# Shaping a nanobody against a single-stranded DNA-binding protein

A tyrosine, with its broad ring and polar tip, marks one side of this site on a single-stranded DNA-binding protein from the PVC group of bacteria. Nearby lie a short loop and a helix that mixes glutamates with nonpolar side chains. Nothing was measured in a lab: all structures were computed, and each effect was judged from the predicted interface.

Target sequence: MASLNKVYLIGNLTRKPELRYTPSGTPVAEFGLAVNRHYTTSGGEKRRDTCFVEVTVWRNKAELCYEHLDKGSPIFIEGRLELDTWETRNGERRSKLRVVADNLQLLSKNDKRNSDDDADMDYDEVDEEQKED

Starting nanobody: QVQLQESGGGLEQPGGSLRLSCATSGVISSINVIGWYRQAPGKQRELVATFYRRKKIFYADFVEGRFTISRDNAKNTVYLQMNGLRPEDTAVYYCHARTLDSARWTGYDYWGQGTQVTVSS

Co-folded model of the target and the binder:
């Protein structure tokens, strides 16, 4: 057994997925996931901690994420960790750990977040900060 | 199942224009993604332009205003208007469609046979 790289997460999206296409036409979607952990302190108090993870989804599942998910959507993810590394113009190394999804499962029923906003996909006007709320 | 039939390819001079057509066998509004790819000899197939859902359009960087994708829902046809043709646009152009199945959390891809576009040098 040479290696194992698997991650299983259940959490809520921190934003609506972004959808783009590579030059070869492969769809990719990106979004954040908030994963809560509940625990009890040594003093008996109940606390909650949240881990924020960036998720990348490839191919047709990417388009399904864009179509069906929104900020707050609960989702199950089976995937793997990937580390992106690059060098800035100043020569500094930067890295970003993300989860690349192999499988996903929508966990919510069909309910939208409260207030069915007017974010009708027919309008590509991008004055979002005033229309979001 | 979706069947796709391209037409409109041919030989053109640099700077010329061609309009490609792709007829679909199904109702085009039920297709989630539809558009055009191209493949030159010895190169990988690459995206040219595609519709996501009827409203969002993606163009490859190399298109940069020269090509326009459009659709006629009544005729179940998608078009690629190609202007400002260059020799590097020479390739087989493929119509592509994708249907998405949210219940199975998957998608299905369909490809046409391709139509040759040749731009003389």
């Amino acid at each position: 057994m040479a290696s194992l790289n698997k991650v299983y997460l259940i959490g809520n999206l921190t934003r609506k997925p972004e959808l783009r296409y590579t030059p070869s036409g492969t769809p990719v979607a990106e979004f954040g996931l908030a994963v809560n952990r509940h625990y009890t302190t040594s003093g008996g108090e109940k606390r909650r901690d949240t881990c924020f993870v960036e998720v990348t989804v490839w191919r047709n599942k990417a388009e399904l994420c864009y179509e069906h998910l929104d900020k707050g959507s609960p989702i199950f993810i089976e995937g793997r960790l990937e580390l992106d590394t690059w060098e800035t113009r100043n020569g500094e190394r930067r890295s970003k750990l993300r989860v690349v999804a192999d499988n996903l499962q929508l966990l919510s029923k069909n309910d939208k977040r409260n207030s069915d906003d007017d974010a009708d996909m027919d309008y590509d006007e991008v004055d979002e900060e005033q229309k979001e709320d | 199942q979706v069947q796709l039939q391209e037409s409109g390819g041919g030989l053109e001079q640099p700077g010329g224009s061609l309009r490609l057509s792709c007829a679909t066998s199904g109702v085009i509004s039920s297709i989630n993604v539809i558009g055009w790819y191209r493949q030159a000899p010895g190169k990988q197939r690459e995206l040219v332009a595609t519709f996501y859902r009827r409203k969002k359009i993606f163009y490859a960087d190399f298109v940069e205003g020269r090509f326009t994708i459009s659709r006629d829902n009544a005729k179940n046809t998608v078009y690629l208007q190609m202007n400002g043709l260059r020799p590097e646009d020479t390739a087989v152009y493929y119509c592509h469609a994708r249907t998405l199945d949210s219940a199975r959390w998957t998608g299905y891809d369909y490809w046409g046979q391709g139509t040759q576009v040749t731009v003389s040098s």

Residues are numbered sequentially along each chain, without an antibody numbering scheme. Each step altered the best design so far, called the parent.

1. Leu100Phe and Thr106Val both changed CDR3, where the leucine rested against the target's Glu63 and Leu64 and the threonine grazed Asn60 and Leu64. Predicted affinity fell sharply, and the variant could not be placed reliably. A rigid ring may fit poorly against the helix, though losing the threonine's hydroxyl could also matter.

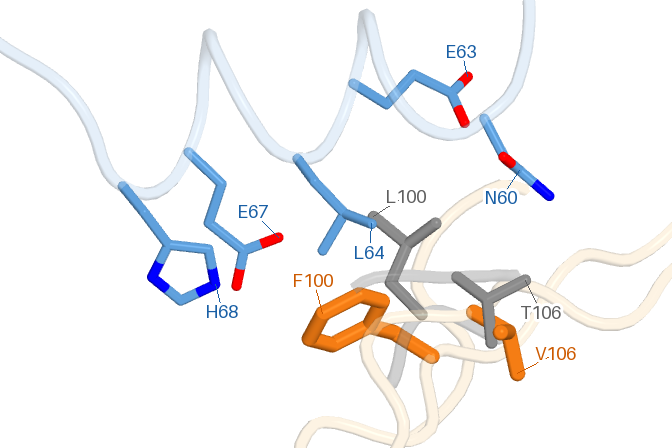
Leu100Phe and Thr106Val are overlaid on the parent's pose near target Asn60, Glu63 and Leu64, with old side chains gray, new ones orange and target residues blue. Here and below, any dashes link polar atoms that lie close in one sampled model; the discussion ignores those that don't recur across predictions.

2. Lys56Phe replaced a CDR2 residue that brushed the target's Tyr66, while Thr106Ile replaced the threonine beside Asn60 and Leu64. The variant ranked lower. Its pose was uncertain, leaving no clear explanation for why greasier side chains at these fringe positions fared poorly.

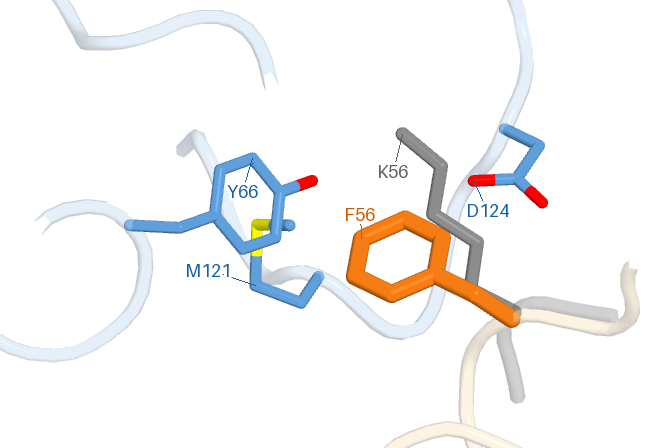
Lys56Phe is overlaid on the parent's pose near target Tyr66, Met121 and Asp124.

3. Tyr52Phe and Phe58Tyr effectively moved a hydroxyl within CDR2. Tyr52 had lain against the target's Leu19, Glu63 and Tyr66, and Phe58 against Leu19 and Tyr21. The modelled interface improved, making this the new parent. Phe52 kept the same partners, whereas Tyr58 retained only Tyr21. A plain ring may suit the partly nonpolar surface facing position 52, but the contacts do not explain the gain.

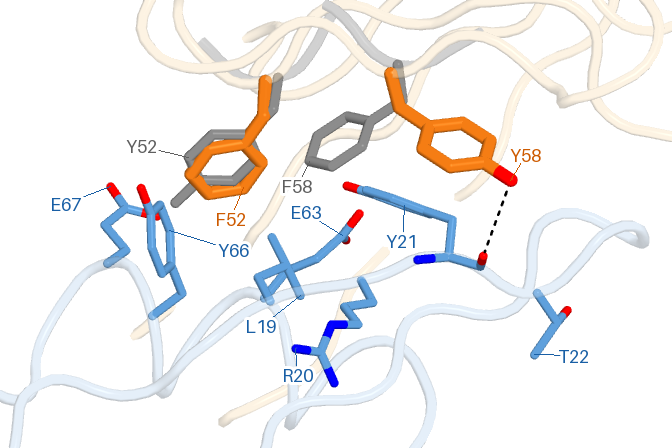
Tyr52Phe and Phe58Tyr are shown with target Leu19, Tyr21, Glu63 and Tyr66.

4. Asn32Val altered a CDR1 residue that skimmed the target's Glu67, and Phe52Ile removed the ring lying against Leu19, Glu63 and Tyr66. This pair ranked far lower. Val32 leaned on Glu67, while Ile52 gained Tyr21 but lost Glu63. The shorter isoleucine probably could not span strand and helix as well, and valine offers a carboxylate no hydrogen bond.

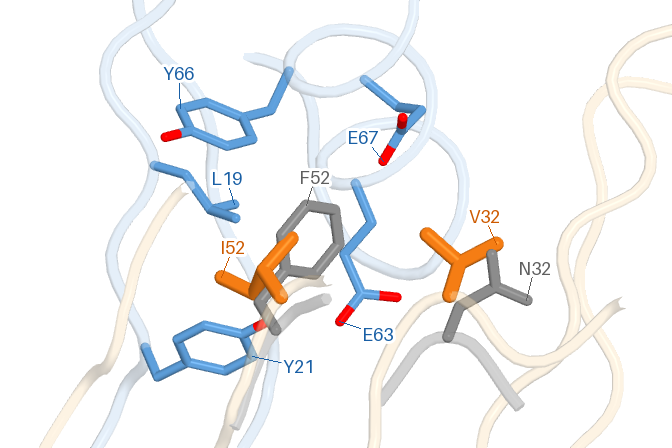
Phe52Ile and Asn32Val are shown with target Leu19, Tyr21, Glu63, Tyr66 and Glu67.

5. Leu100Tyr and Thr106Tyr put rings where the leucine met the target's Glu63 and Leu64 and the threonine lightly touched Asn60 and Leu64. Predicted affinity dropped steeply, with no dependable pose. Two bulky residues may have crowded CDR3 against the helix.

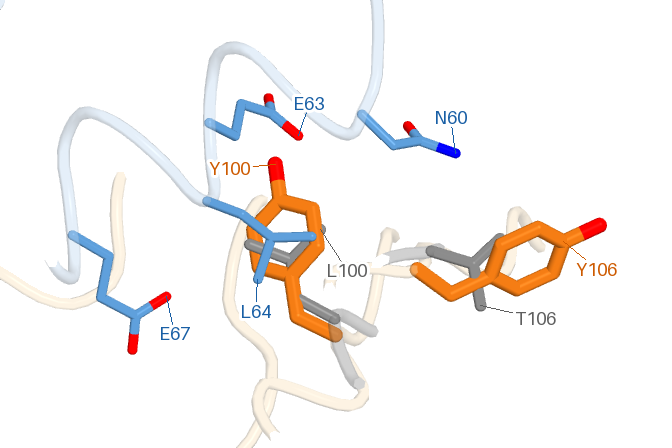
Leu100Tyr and Thr106Tyr are overlaid on the parent's pose near target Asn60, Glu63 and Leu64.

6. Thr106Phe came with Gly107Tyr. The threonine bordered the target's Asn60 and Leu64, and the glycine had hydrogen-bonded through its backbone to Asn60 in the starting design. The modelled interface deteriorated badly, and no trustworthy arrangement emerged. Glycine permits tight turns and close approaches that a tyrosine might prevent.

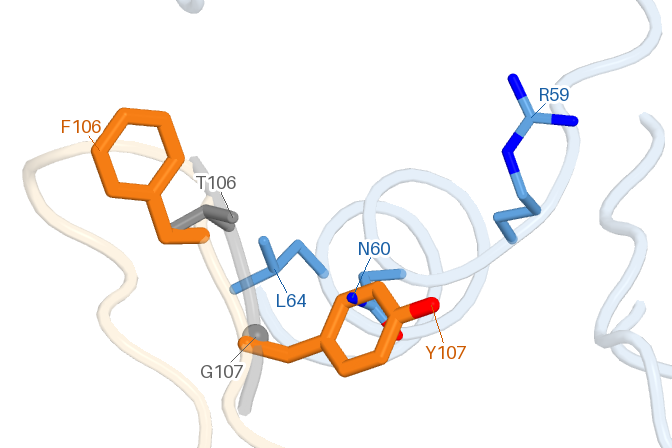
Gly107Tyr and Thr106Phe are overlaid on the parent's pose near target Arg59, Asn60 and Leu64.

7. Tyr58Leu removed the ring resting on the target's Tyr21, and Thr106Ile again changed the light contact with Asn60 and Leu64. The design ranked much lower and lacked a credible pose. Leucine may cover Tyr21 less well than a flat ring, although Thr106Ile had also been part of step 2's decline.

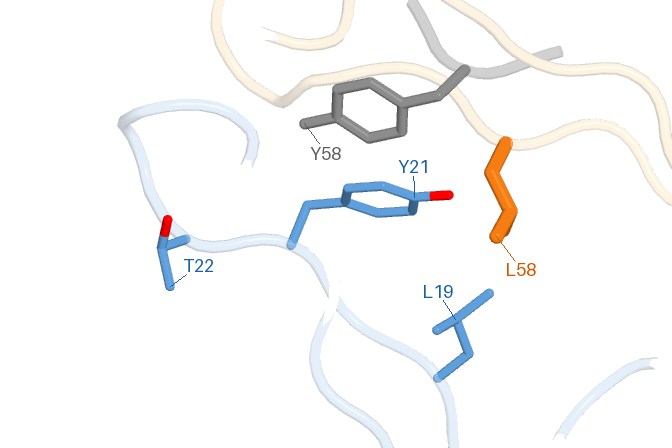
Tyr58Leu is shown with target Leu19, Tyr21 and Thr22.

8. Phe52Tyr restored the hydroxyl near the target's Leu19, Glu63 and Tyr66, while Ser102Thr enlarged a CDR3 residue touching His68. There was a large fall in predicted affinity. The pose shifted, Tyr52 additionally reached Glu67, and Thr102 hydrogen-bonded to His68. Those added contacts do not explain the loss, but it agrees with step 3 in suggesting that position 52 prefers no hydroxyl.

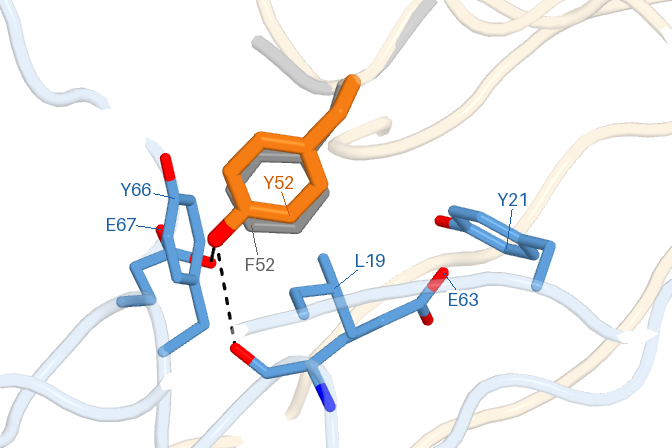
Phe52Tyr is shown near target Leu19, Glu63, Tyr66 and Glu67, with the parent overlaid on the new pose.

9. Tyr58Phe returned the original ring to the contact with the target's Tyr21, and Trp105Leu shrank a CDR3 residue lying against Lys61, Leu64 and Cys65. The variant ranked higher and became the parent. In a shifted pose, Phe58 regained Leu19, and Leu105 nestled among the target's Leu64, Leu104 and Leu106. A compact aliphatic side chain plausibly suits that leucine cluster, though either substitution could have contributed.

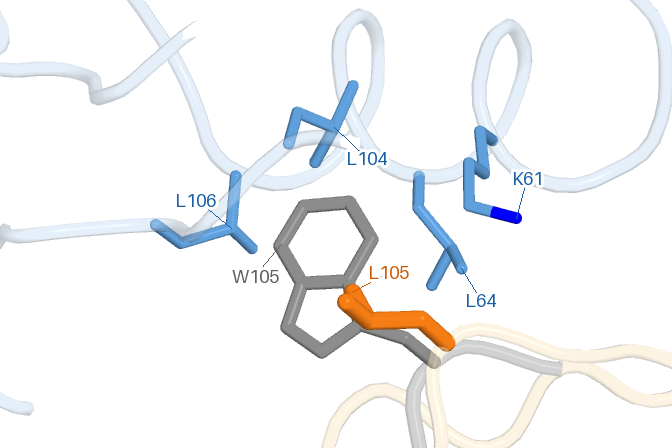
Trp105Leu is shown near target Lys61, Leu64, Leu104 and Leu106, with the parent overlaid on the new pose.

10. Thr99Ser changed a CDR3 residue with no persistent target contact, and Leu100Tyr replaced the leucine against Glu63 and Leu64. The modelled interface deteriorated greatly. Ser99 stayed out of contact, while Tyr100 added Asn60 and a hydrogen bond to Glu63. However, the pose moved and the binder's Leu105 lost the target's Leu104, so accommodating the ring may have disturbed the leucine cluster.

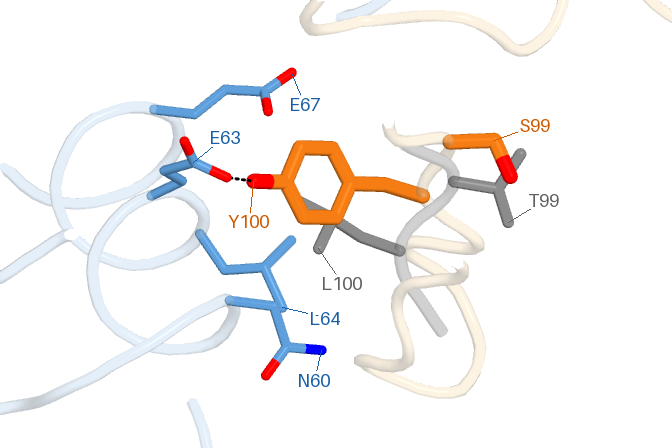
Leu100Tyr and Thr99Ser are shown with target Asn60, Glu63, Leu64 and Glu67.

11. Arg53Asn replaced the CDR2 arginine that formed a salt bridge with the target's Glu67, and Gly107Asp altered a residue now only grazing Asn60. Predicted affinity plunged, and the placement became unreliable. Removing a positive charge and adding a negative one probably suited this glutamate-bearing helix poorly.

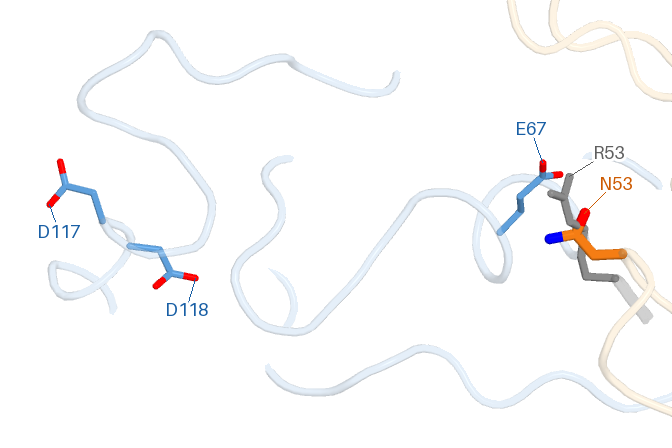
Arg53Asn is shown with target Glu67, Asp117 and Asp118.

12. Lys56Ala trimmed the lysine brushing the target's Tyr66, and Asp101Glu lengthened a CDR3 residue skimming Leu64. Predicted affinity rose, and both were carried forward. Ala56 made no lasting contact, and Glu101 still only skimmed Leu64. The pose shifted, however, bringing the binder's Ile57 onto Leu19, Tyr21 and Tyr66 as Phe58 left Leu19. The benefit may have been indirect, with a neighbor settling onto this hydrophobic patch.

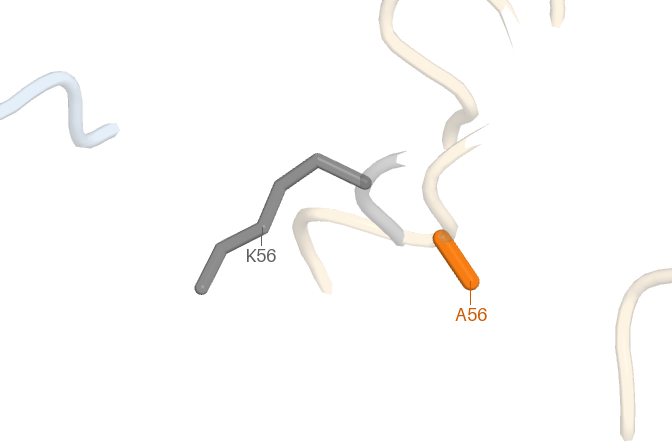
Lys56Ala is shown with the parent overlaid on the new pose and no target residue close enough to draw.

13. Phe52Ser removed the ring that now touched the target's Leu19, Glu63, Tyr66 and Glu67, while Arg98Lys changed the CDR3 residue salt-bridged to Glu63. The result ranked far below the parent. Ser52 hydrogen-bonded to Glu67, and Lys98 kept the bridge and bonded to Asn60. But the pose shifted: the binder's Ile57 lost Leu19, and its framework residues Tyr37 and Leu47 lost, respectively, contact with Gly25 and a backbone hydrogen bond to Pro23. New polar contacts apparently could not replace the lost packing.

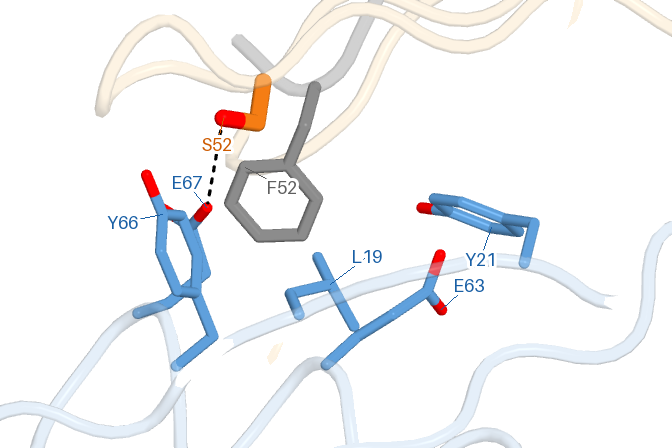
Phe52Ser is shown with target Leu19, Tyr21, Glu63, Tyr66 and Glu67.

14. Glu101Leu and Ser102Ile made CDR3 more hydrophobic where it grazed the target's Leu64 and touched His68. The ranking was essentially unchanged, and the parent was kept. Leu101 remained peripheral, while Ile102 reached Leu64 and Leu106 as well as His68. This edge seems to tolerate nonpolar bulk without rewarding it.

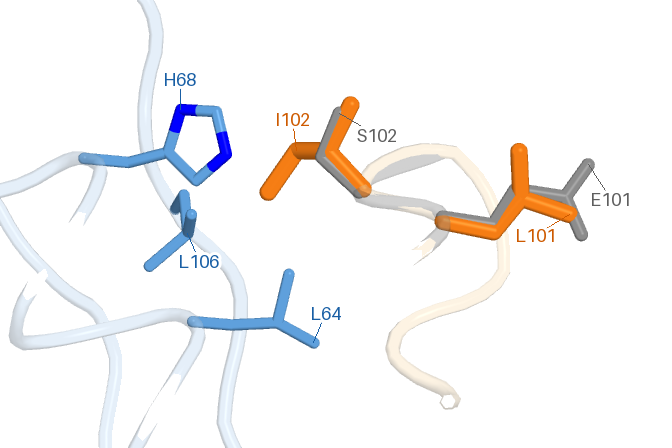
Ser102Ile and Glu101Leu are shown near target Leu64, His68 and Leu106, with the parent overlaid on the new pose.

15. Arg104Thr changed a CDR3 residue without a stable target contact, and Leu105Trp put tryptophan back where leucine met the target's Leu64, Leu104 and Leu106. Predicted affinity fell. Thr104 made no stable contact either, while Trp105 kept those partners and added Lys61 and Cys65. Together with step 9, this suggests that fit matters more than reach here, though losing the arginine may have contributed.

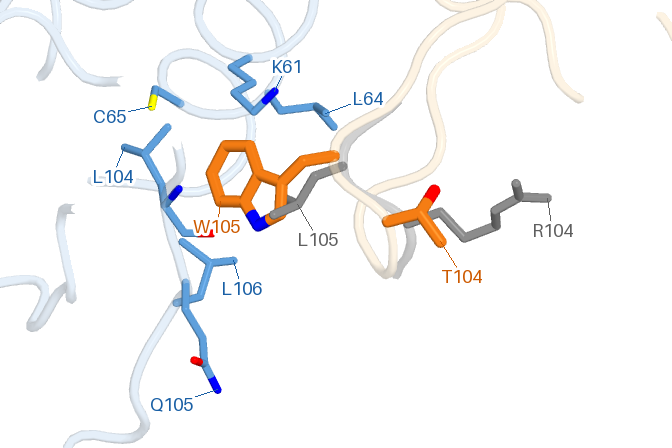
Leu105Trp and Arg104Thr are shown with target Lys61, Leu64, Cys65, Leu104 and Leu106.

16. Phe52Trp enlarged the ring against the target's Leu19, Glu63, Tyr66 and Glu67, and Leu100Phe added one beside Glu63 and Leu64. The variant ranked much lower and could not be positioned with confidence. Both original residues touched Glu63, so enlarging them together may have overfilled that space.

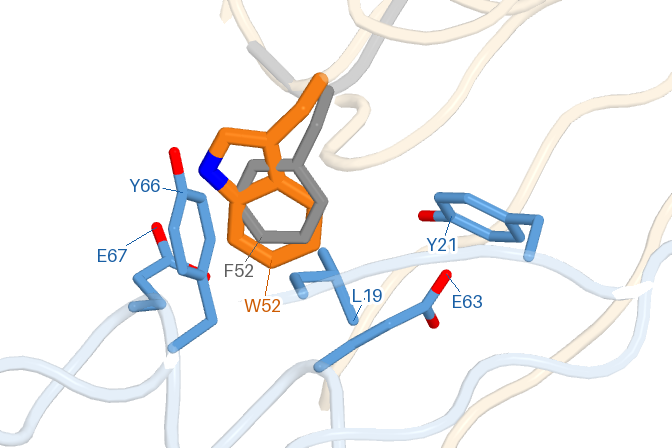
Phe52Trp is overlaid on the parent's pose near target Leu19, Glu63, Tyr66 and Glu67.

17. Arg98Phe replaced the salt-bridge partner of the target's Glu63, and Thr106Trp enlarged the residue bordering Asn60 and Leu64. The modelled interface deteriorated severely, leaving no reliable pose. Phenylalanine cannot balance the glutamate's charge, and tryptophan may have been too bulky.

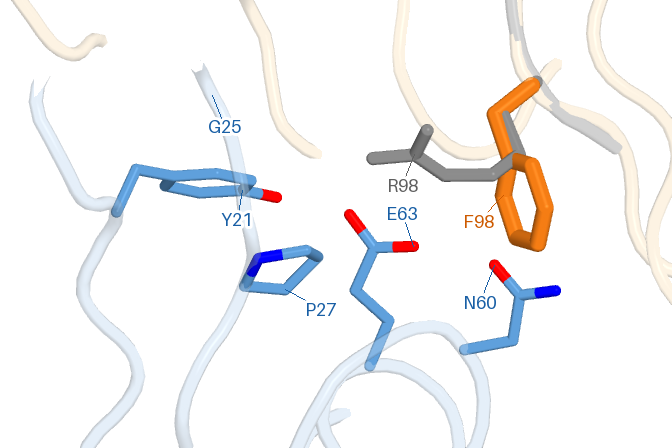
Arg98Phe is overlaid on the parent's pose near target Pro27, Asn60 and Glu63.

18. Phe52Val and Ile57Val shortened two CDR2 residues. Both had touched the target's Leu19 and Tyr66, with Phe52 also reaching Glu63 and Glu67, and Ile57 reaching Tyr21. The design ranked lower. Val52 gained Tyr21 but lost the glutamates, and Val57 lost steady contact. The binder's Ala56 met Tyr66, Phe58 returned to Leu19, and Tyr37 hydrogen-bonded to Gly25's backbone, but these gains seemingly did not make up for the smaller side chains.

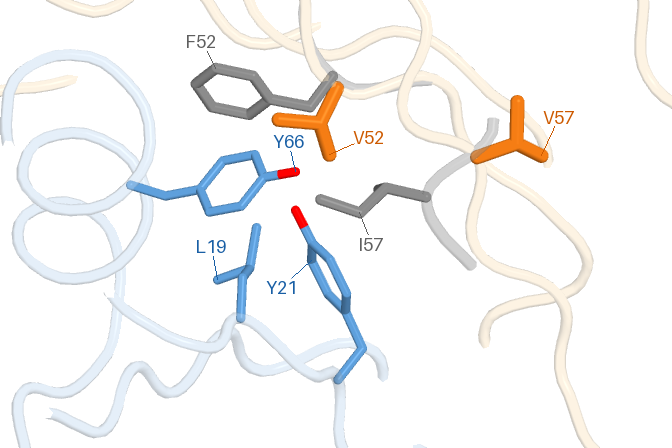
Phe52Val and Ile57Val are shown near target Leu19, Tyr21 and Tyr66, with the parent overlaid on the new pose.

The best design was the one from step 12, carrying Tyr52Phe, Lys56Ala, Asp101Glu and Trp105Leu. It ranked far higher than the start, and its interface was predicted with confidence.

Final nanobody: QVQLQESGGGLEQPGGSLRLSCATSGVISSINVIGWYRQAPGKQRELVATFFRRKAIFYADFVEGRFTISRDNAKNTVYLQMNGLRPEDTAVYYCHARTLESARLTGYDYWGQGTQVTVSS

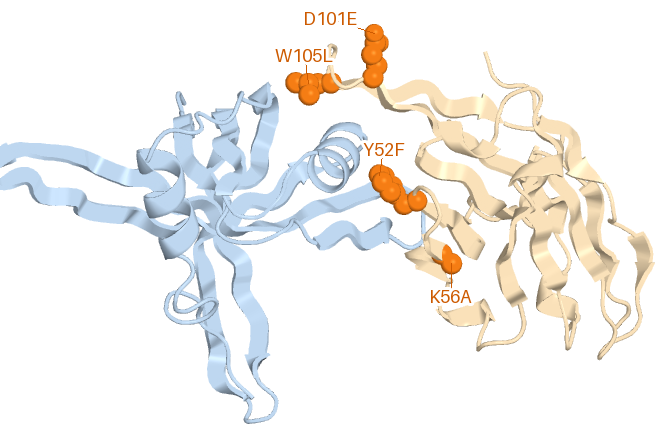
The final complex shows the target in pale blue, the binder in pale orange and side chains that differ from the start as orange spheres.

Because substitutions came in pairs, individual preferences remain inferences. The predictions favor hydrophobic cover over the target's Leu19, Tyr21 and Tyr66, supplied by the binder's Phe52, Ile57 and Phe58, with framework residues Tyr37 and Leu47 holding the adjacent loop. Along the helix, they favor arginines at binder positions 53 and 98 to pair with Glu67 and Glu63, and a polar Asn32 that hydrogen-bonds to Glu67. Leucines suit binder positions 100 and 105, the first against Glu63 and Leu64 and the second in the target's leucine cluster. Position 56 can be small, and positions 101 and 102 allowed some variation.

The predictions argue against rings at binder position 100, smaller or larger replacements for Phe52, and removing the positive charges facing the helix. Every variant that replaced Thr106 or Gly107 also ranked lower, despite their light contacts in the later designs. Overall, the modelled interface favored side chains that fit over those that simply touched more of the target.